Biochemist: The target is a bacterial DUF3010 domain-containing protein: MNICGIELKANQTILAVQIDGEYKDLKTKKITLEDDEKQESIRSYCNDLLVFLTQNDIEQVYIKKRAKKGNFAGGAVTFKMESLIQLNPKCTVDLVSAQAMGSFERKNSIEYPEALNKYQEQAYLTILTSK

The starting design is an 88-residue minibinder: MDKNAKSAMSVFLASYKRSAAKLKELKKSGLSKGEKEERKERILKSFLGSAIVGIIRIFQNLKDPKERDRQIREILSKARKIVKLASQ

Here is the predicted structure of the unmutated complex.
Amino acid sequence: MNICGIELKANQTILAVQIDGEYKDLKTKKITLEDDEKQESIRSYCNDLLVFLTQNDIEQVYIKKRAKKGNFAGGAVTFKMESLIQLNPKCTVDLVSAQAMGSFERKNSIEYPEALNKYQEQAYLTILTSK
Amino acid sequence: MDKNAKSAMSVFLASYKRSAAKLKELKKSGLSKGEKEERKERILKSFLGSAIVGIIRIFQNLKDPKERDRQIREILSKARKIVKLASQ
Repeated sequence: MNICGIELKANQTILAVQIDGEYKDLKTKKITLEDDEKQESIRSYCNDLLVFLTQNDIEQVYIKKRAKKGNFAGGAVTFKMESLIQLNPKCTVDLVSAQAMGSFERKNSIEYPEALNKYQEQAYLTILTSK
Repeated sequence: MDKNAKSAMSVFLASYKRSAAKLKELKKSGLSKGEKEERKERILKSFLGSAIVGIIRIFQNLKDPKERDRQIREILSKARKIVKLASQ
């Protein structure tokens, strides 16, 4: 099963892919929404996302859920990206609570693949949490 | 460097080839009838999603109506072939 974990930060969609239980070290690790107030930019982001999902035969996406309010609330652009990902016609998308991810991390000894960049670890953790 | 408008069709055709190969391998596999049906459904769902992606990208990026229509007809032709292959 081809699974993509996602963390949304600022204007970037951070990606980590697992194929049949193993991390796949792809060249594309981020997709950027350059200007969320321009239709052309949003369409370009969606195009890059859909190409990524199709080229890698992704079946399931997990996105780290962010708070909507408070000091640690996600930025407005991240919620625009979240909606655009959820709208894709190719694969199922589920949100993973930061609480569930934290609980999994506390209960398990996790050794991340060496090829996985540190900035991808939260994206990958969404997959591990959702087993 | 400018992205080629043909990129939508090439991405779709690669997905078509992979899906067709998976269905052919599944037919030859020693899996149970139930397992074959489950995997067949997954392959079909994934491929039809890729076809929808291809159509969306063609409409968003390809401005020549005649070439757009030709490419969409090709996507539909390949979709018919995958459905037929899955029914065998």

Where is the site?

Structural biologist: It spans the target's helical residues S44, N47, D48, L50, V51, T54 and Q55, and loop residues M1, D57, E59, P89 and K90. Every structure and outcome here is predicted, with no binding measured. The starting binder, our first baseline, has no reliable placement.

Biochemist: Are G49A, I52V and I56M together favourable for binding?

Structural biologist: Unfavourable, by prediction. These nonpolar swaps in binder helix 2 leave the placement uncertain, so contacts offer no explanation.

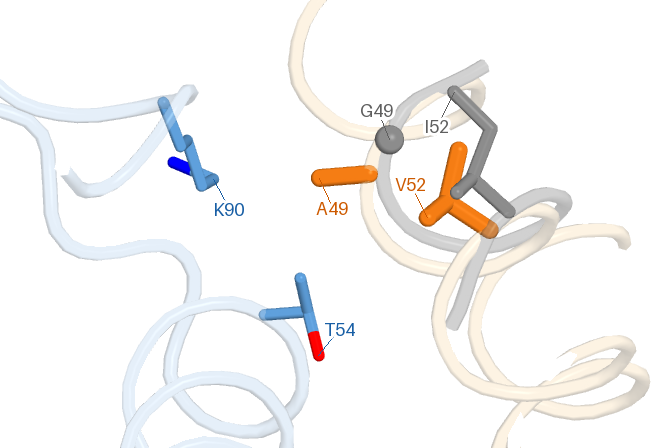
G49A and I52V near target T54 and K90, with old side chains gray, new ones orange and target residues blue. In every panel, a dashed line is a polar contact in that particular model; the text goes by what most predictions agree on, which may be fewer bonds.

Biochemist: How would you label K22R with R42L and I56L: beneficial, detrimental or neutral?

Structural biologist: Detrimental, as modelled. Helix 1 keeps its charge and helix 2 loses one, but there is still no dependable pose to interpret.

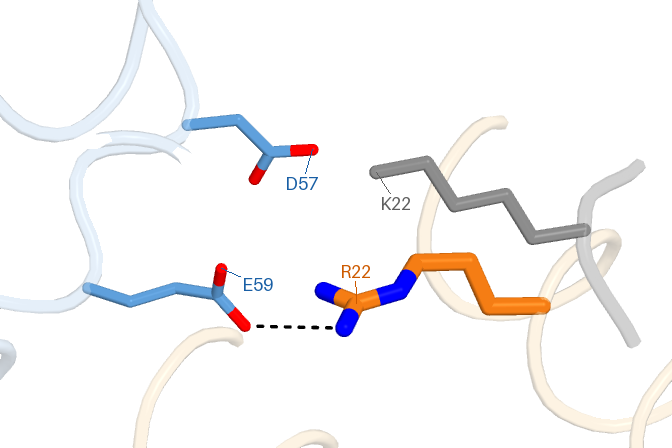
K22R with target D57 and E59.

Biochemist: Can I order S50A without worrying about losing binding?

Structural biologist: Yes, predicted binding improves. A pose emerges, with A50 in helix 2 grazing target T54. Alanine may help by stabilising the helix. This becomes the baseline.

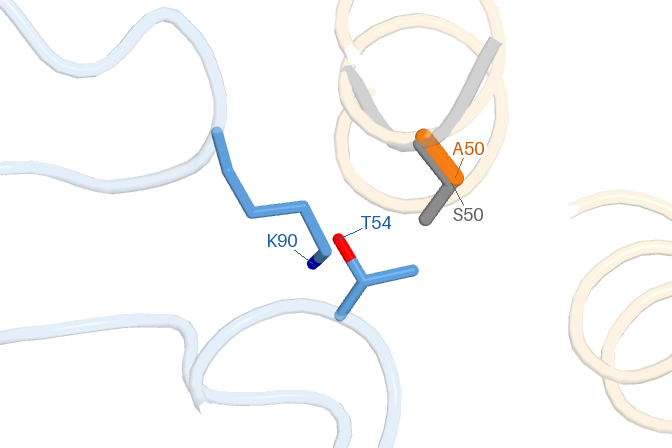
S50A with target T54 and K90.

Biochemist: Will G49R let the binder engage more strongly?

Structural biologist: No, less strongly in the prediction. G49 in helix 2 lies lightly against target P89 and K90, and arginine makes the pose uncertain. A long positive side chain may fit poorly beside that lysine.

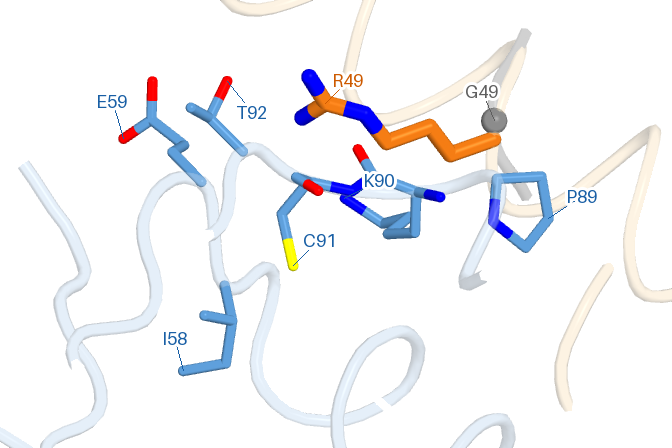
G49R overlaid on the baseline pose, near target P89, K90 and their neighbours.

Biochemist: After K3R and K22L, does binding go down?

Structural biologist: Yes, it is predicted to fall. Both are in helix 1, where position 3 makes no lasting contact either way. K22 loses its salt bridge to target D57, and the binder sits differently, with L22 against target N71 and F72. The charge pair may help fix the orientation.

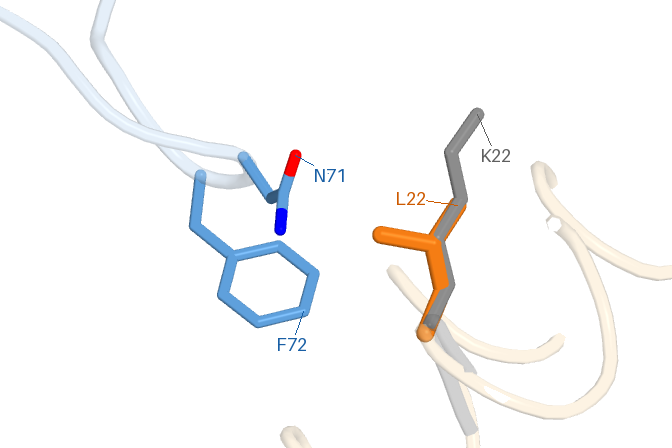
K22L with target N71 and F72, the baseline overlaid on the new pose.

Biochemist: Would R18K with R42G hurt the binder's grip?

Structural biologist: Yes, the modelled grip weakens. R18 in helix 1 hydrogen-bonds to the target's T54 backbone and pairs with D57, while R42 in helix 2 pairs with target E59. Neither replacement holds a contact, and the pose changes. Lysine keeps the charge but lacks arginine's branched hydrogen-bonding tip, though either change could be responsible.

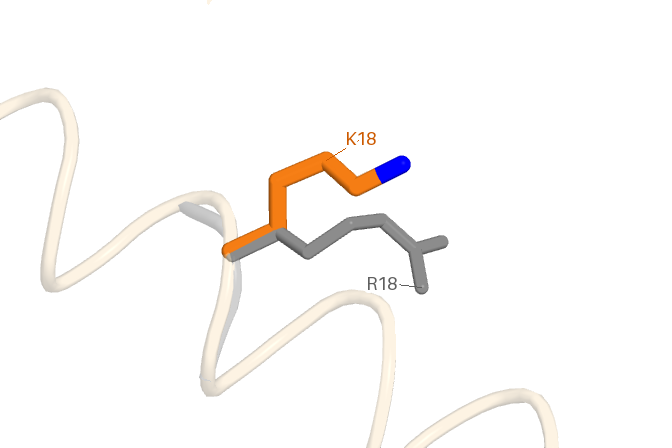
R18K, with no target residue near enough to draw.

Biochemist: Is M1Y with R42L favourable or unfavourable?

Structural biologist: Strongly unfavourable, as computed. The binder's terminal M1 has no regular partner, whereas R42 forms a salt bridge with target E59 that leucine cannot. The pose becomes unreliable, plausibly through that loss.

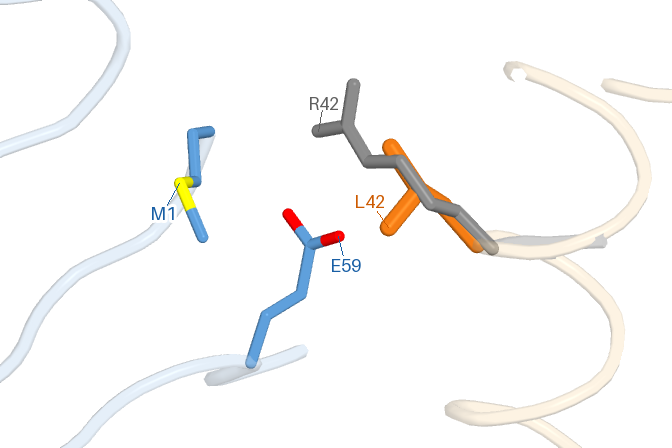
R42L overlaid on the baseline pose, with target M1 and E59.

Biochemist: Which label fits K45M?

Structural biologist: Detrimental, with a large predicted loss. K45 in helix 2 only brushes target T92, yet methionine leaves no trustworthy placement. So light a contact doesn't explain it.

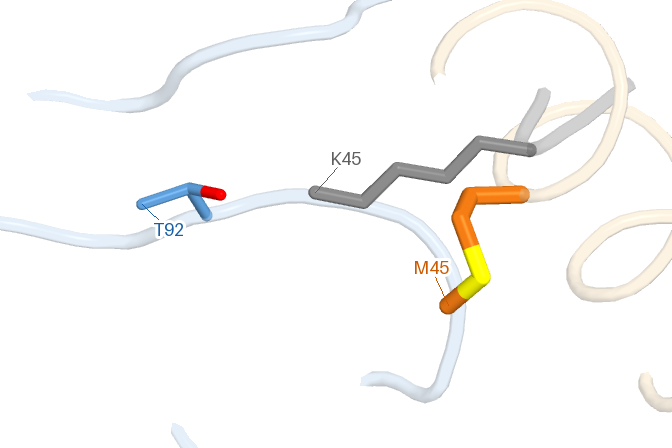
K45M with target T92.

Biochemist: Could I order R18L with R57E and expect to keep binding?

Structural biologist: No, predicted binding drops sharply. Leucine cannot make R18's bonds to target T54 and D57. Binder R57, in helix 2, hydrogen-bonds to target N47 and rests against N47 and V51; glutamate shortens it and reverses its charge. The pose becomes uncertain, and the two effects can't be separated.

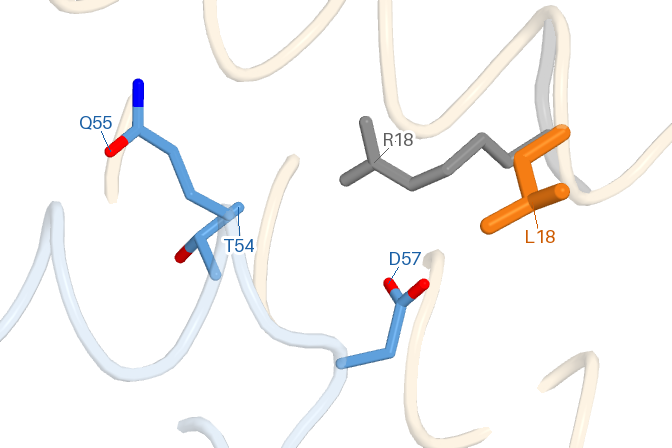
R18L overlaid on the baseline pose, with target T54, Q55 and D57.

Biochemist: Will N4Y, S15A and F59R strengthen engagement?

Structural biologist: Yes, greatly, according to the prediction. In helix 1, position 15 goes from skimming target T54 and D57 to skimming T54 alone. Neither position 4 in that helix nor 59 in helix 2 has a consistent contact before or after, so the gain is unexplained. All three enter the baseline.

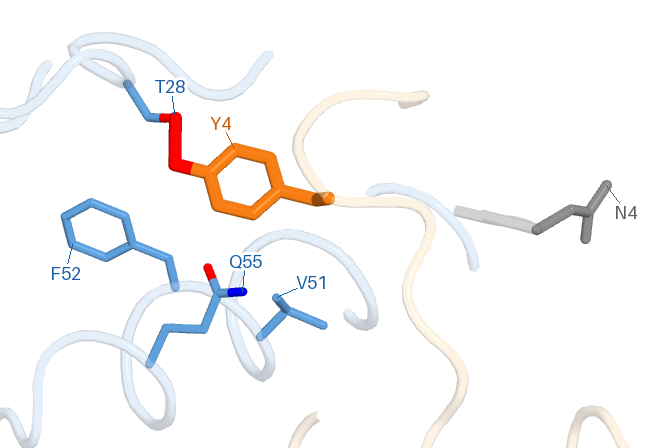
N4Y near target T28, V51, F52 and Q55.

Biochemist: Does binding fall after R18Y and K45D?

Structural biologist: Yes, steeply in the model, and no clear pose remains. Tyrosine cannot reproduce R18's salt bridge to target D57 and may miss the T54 backbone, while aspartate reverses the charge beside target T92. Either could matter.

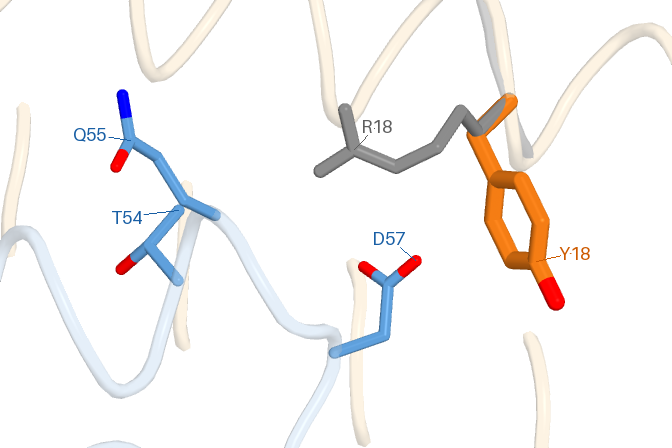
R18Y overlaid on the baseline pose, with target T54, Q55 and D57.

Biochemist: Would A15H with K22R hurt the grip?

Structural biologist: Yes, the predicted grip is much weaker, and the placement is doubtful. Histidine might crowd target T54, which A15 just reaches, or arginine might disturb K22's pairing with target D57 despite keeping the charge.

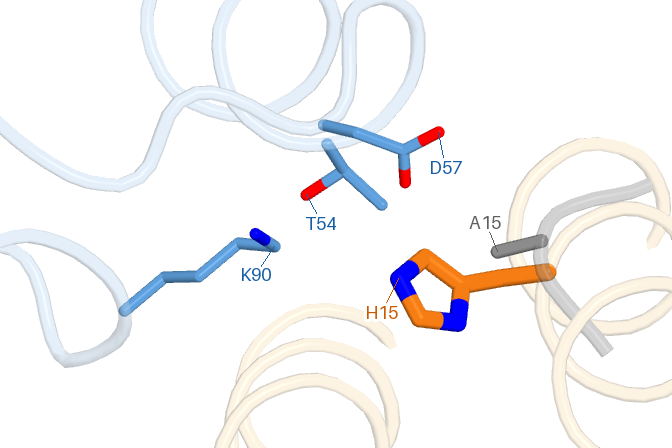
A15H with target T54, D57 and K90.

Biochemist: Is I52R with K63P favourable?

Structural biologist: Favourable, by prediction. In helix 2, I52 leans on target P89, whereas R52 hydrogen-bonds to its backbone, probably through the exposed carbonyl. Binder I56 now covers P89, and R57 reaches target L50. Loop position 63 makes no sustained contact either way, though proline could stiffen the loop. Both changes join the baseline.

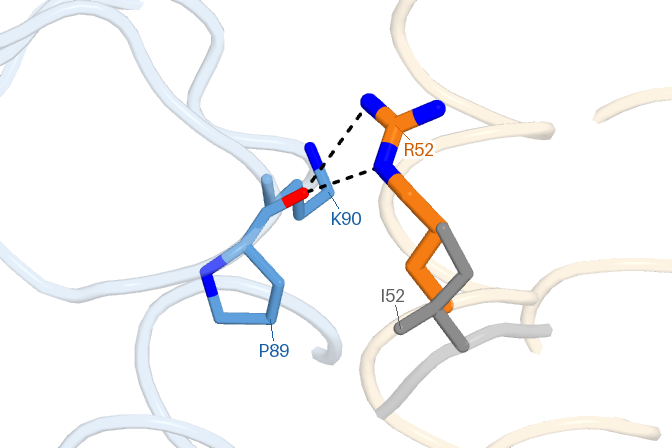
I52R with target P89 and K90.

Biochemist: Is R57Y beneficial, detrimental or neutral?

Structural biologist: Highly detrimental, as modelled. Tyrosine lies against target N47 but gives up arginine's hydrogen bond there and its packing with L50. Binder V11 gains contact with target Q55, without making up the loss. A rigid ring may suit this spot poorly.

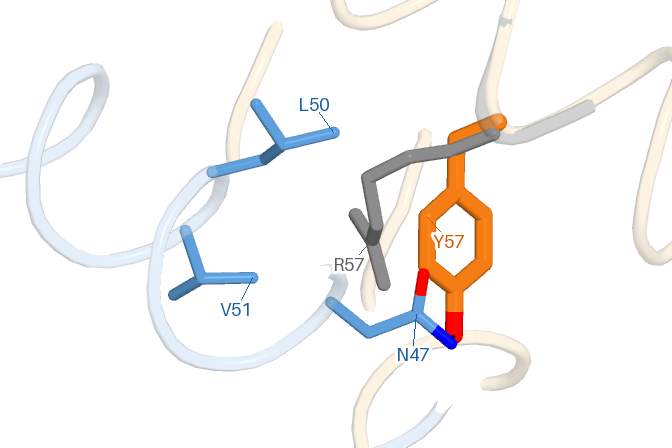
R57Y with target N47, L50 and V51.

Biochemist: Is K6V with I56L safe to order?

Structural biologist: No, expect a large drop in binding. Position 6 in helix 1 has no stable contact either way, but L56 loses isoleucine's contact with target P89. Binder Y4 also leaves target N47, and R18 loses a hydrogen bond to the target's Q55 backbone. Branching at 56 may matter, although K6V could contribute.

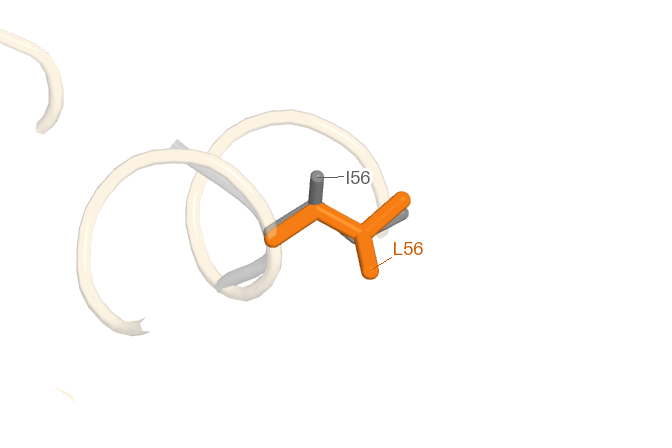
I56L, with no target residue near enough to draw.

Biochemist: Will A15R, R42G and R57Q give stronger engagement?

Structural biologist: No, far weaker in the prediction. The pose shifts, and R15, where alanine only grazed target T54, takes over R18's bonds to target D57 and the T54 and Q55 backbone. G42 loses arginine's contact with target M1. Q57 keeps target L50 but drops the hydrogen bond to N47. The new arginine thus replaces an anchor while other contacts disappear.

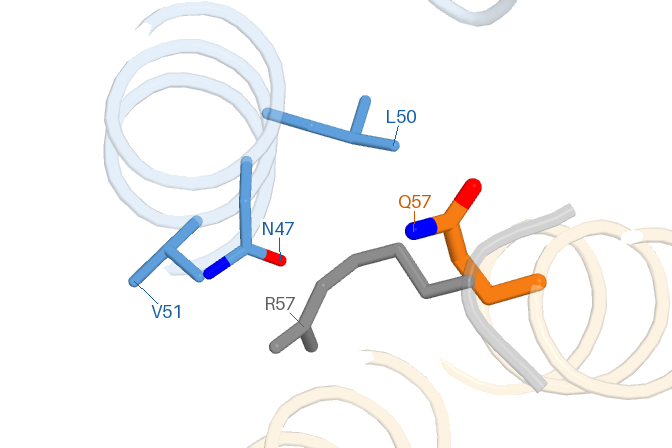
R57Q with target N47, L50 and V51.

Biochemist: After A50S and R57M, does binding go down?

Structural biologist: No, predicted binding goes up. Methionine trades the hydrogen bond to target N47 for packing across N47, L50 and V51, plausibly because it is flexible and nonpolar. The restored S50 rests on target K90, where alanine only brushed K90 and T54. Binder Y4 gains a hydrogen bond to target D48, and V11 meets target Q55. Both changes are kept, with no way to divide the credit.

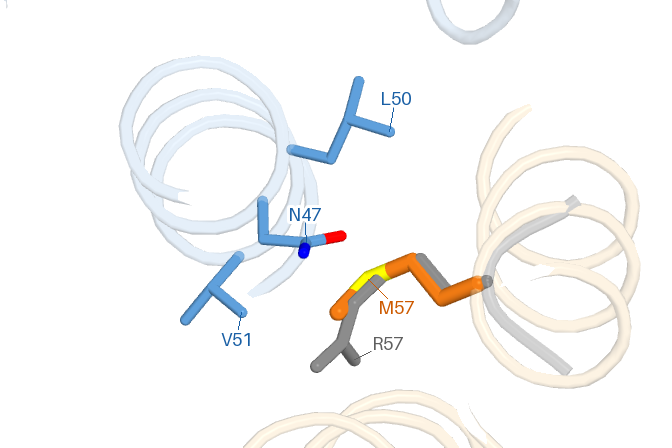
R57M with target N47, L50 and V51.

Biochemist: Which candidate is best overall?

Structural biologist: That last one, with a confident interface and far better predicted binding than the start. It carries N4Y, S15A, I52R, R57M, F59R and K63P: MDKYAKSAMSVFLAAYKRSAAKLKELKKSGLSKGEKEERKERILKSFLGSARVGIIMIRQNLPDPKERDRQIREILSKARKIVKLASQ

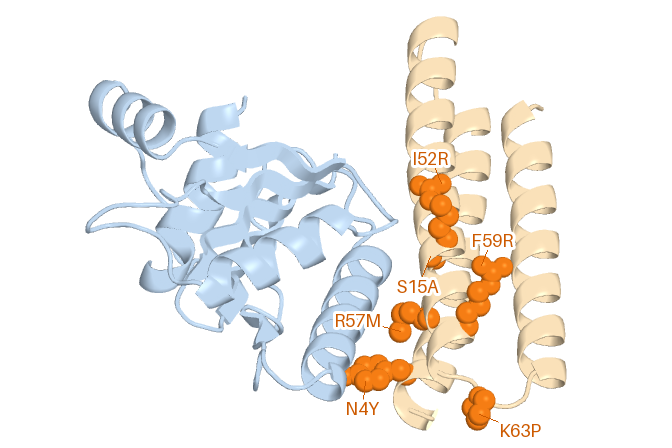
The final complex, with the target pale blue, the binder pale orange and side chains that differ from the start as orange spheres.

Biochemist: What does this target want from a binder?

Structural biologist: The predictions favour positive side chains facing its acidic loop: binder R18 and K22 at target D57, and R42 at E59. R18 also bonds to the target's T54 and Q55 backbone.

Along the target helix, they favour packing with polar bonds alongside. Binder M57 covers N47, L50 and V51, V11 meets T54 and Q55, Y4 lies along S44, N47 and D48 and bonds to D48, and N61 bonds to N47. At the target's P89 and K90 loop, binder V53 and I56 supply branched nonpolar surface, R52 and S46 supply hydrogen bonds, and S50 fits against K90. Serine and alanine each appear in an improved candidate at 50, so that choice seems to depend on context.

The clearest things to avoid, each tried alone, are arginine at binder position 49, methionine at 45 and tyrosine at 57. Replacing R18, K22, R42 or I56, or putting a large residue at 15, also fares worse in the predictions, though always alongside other changes.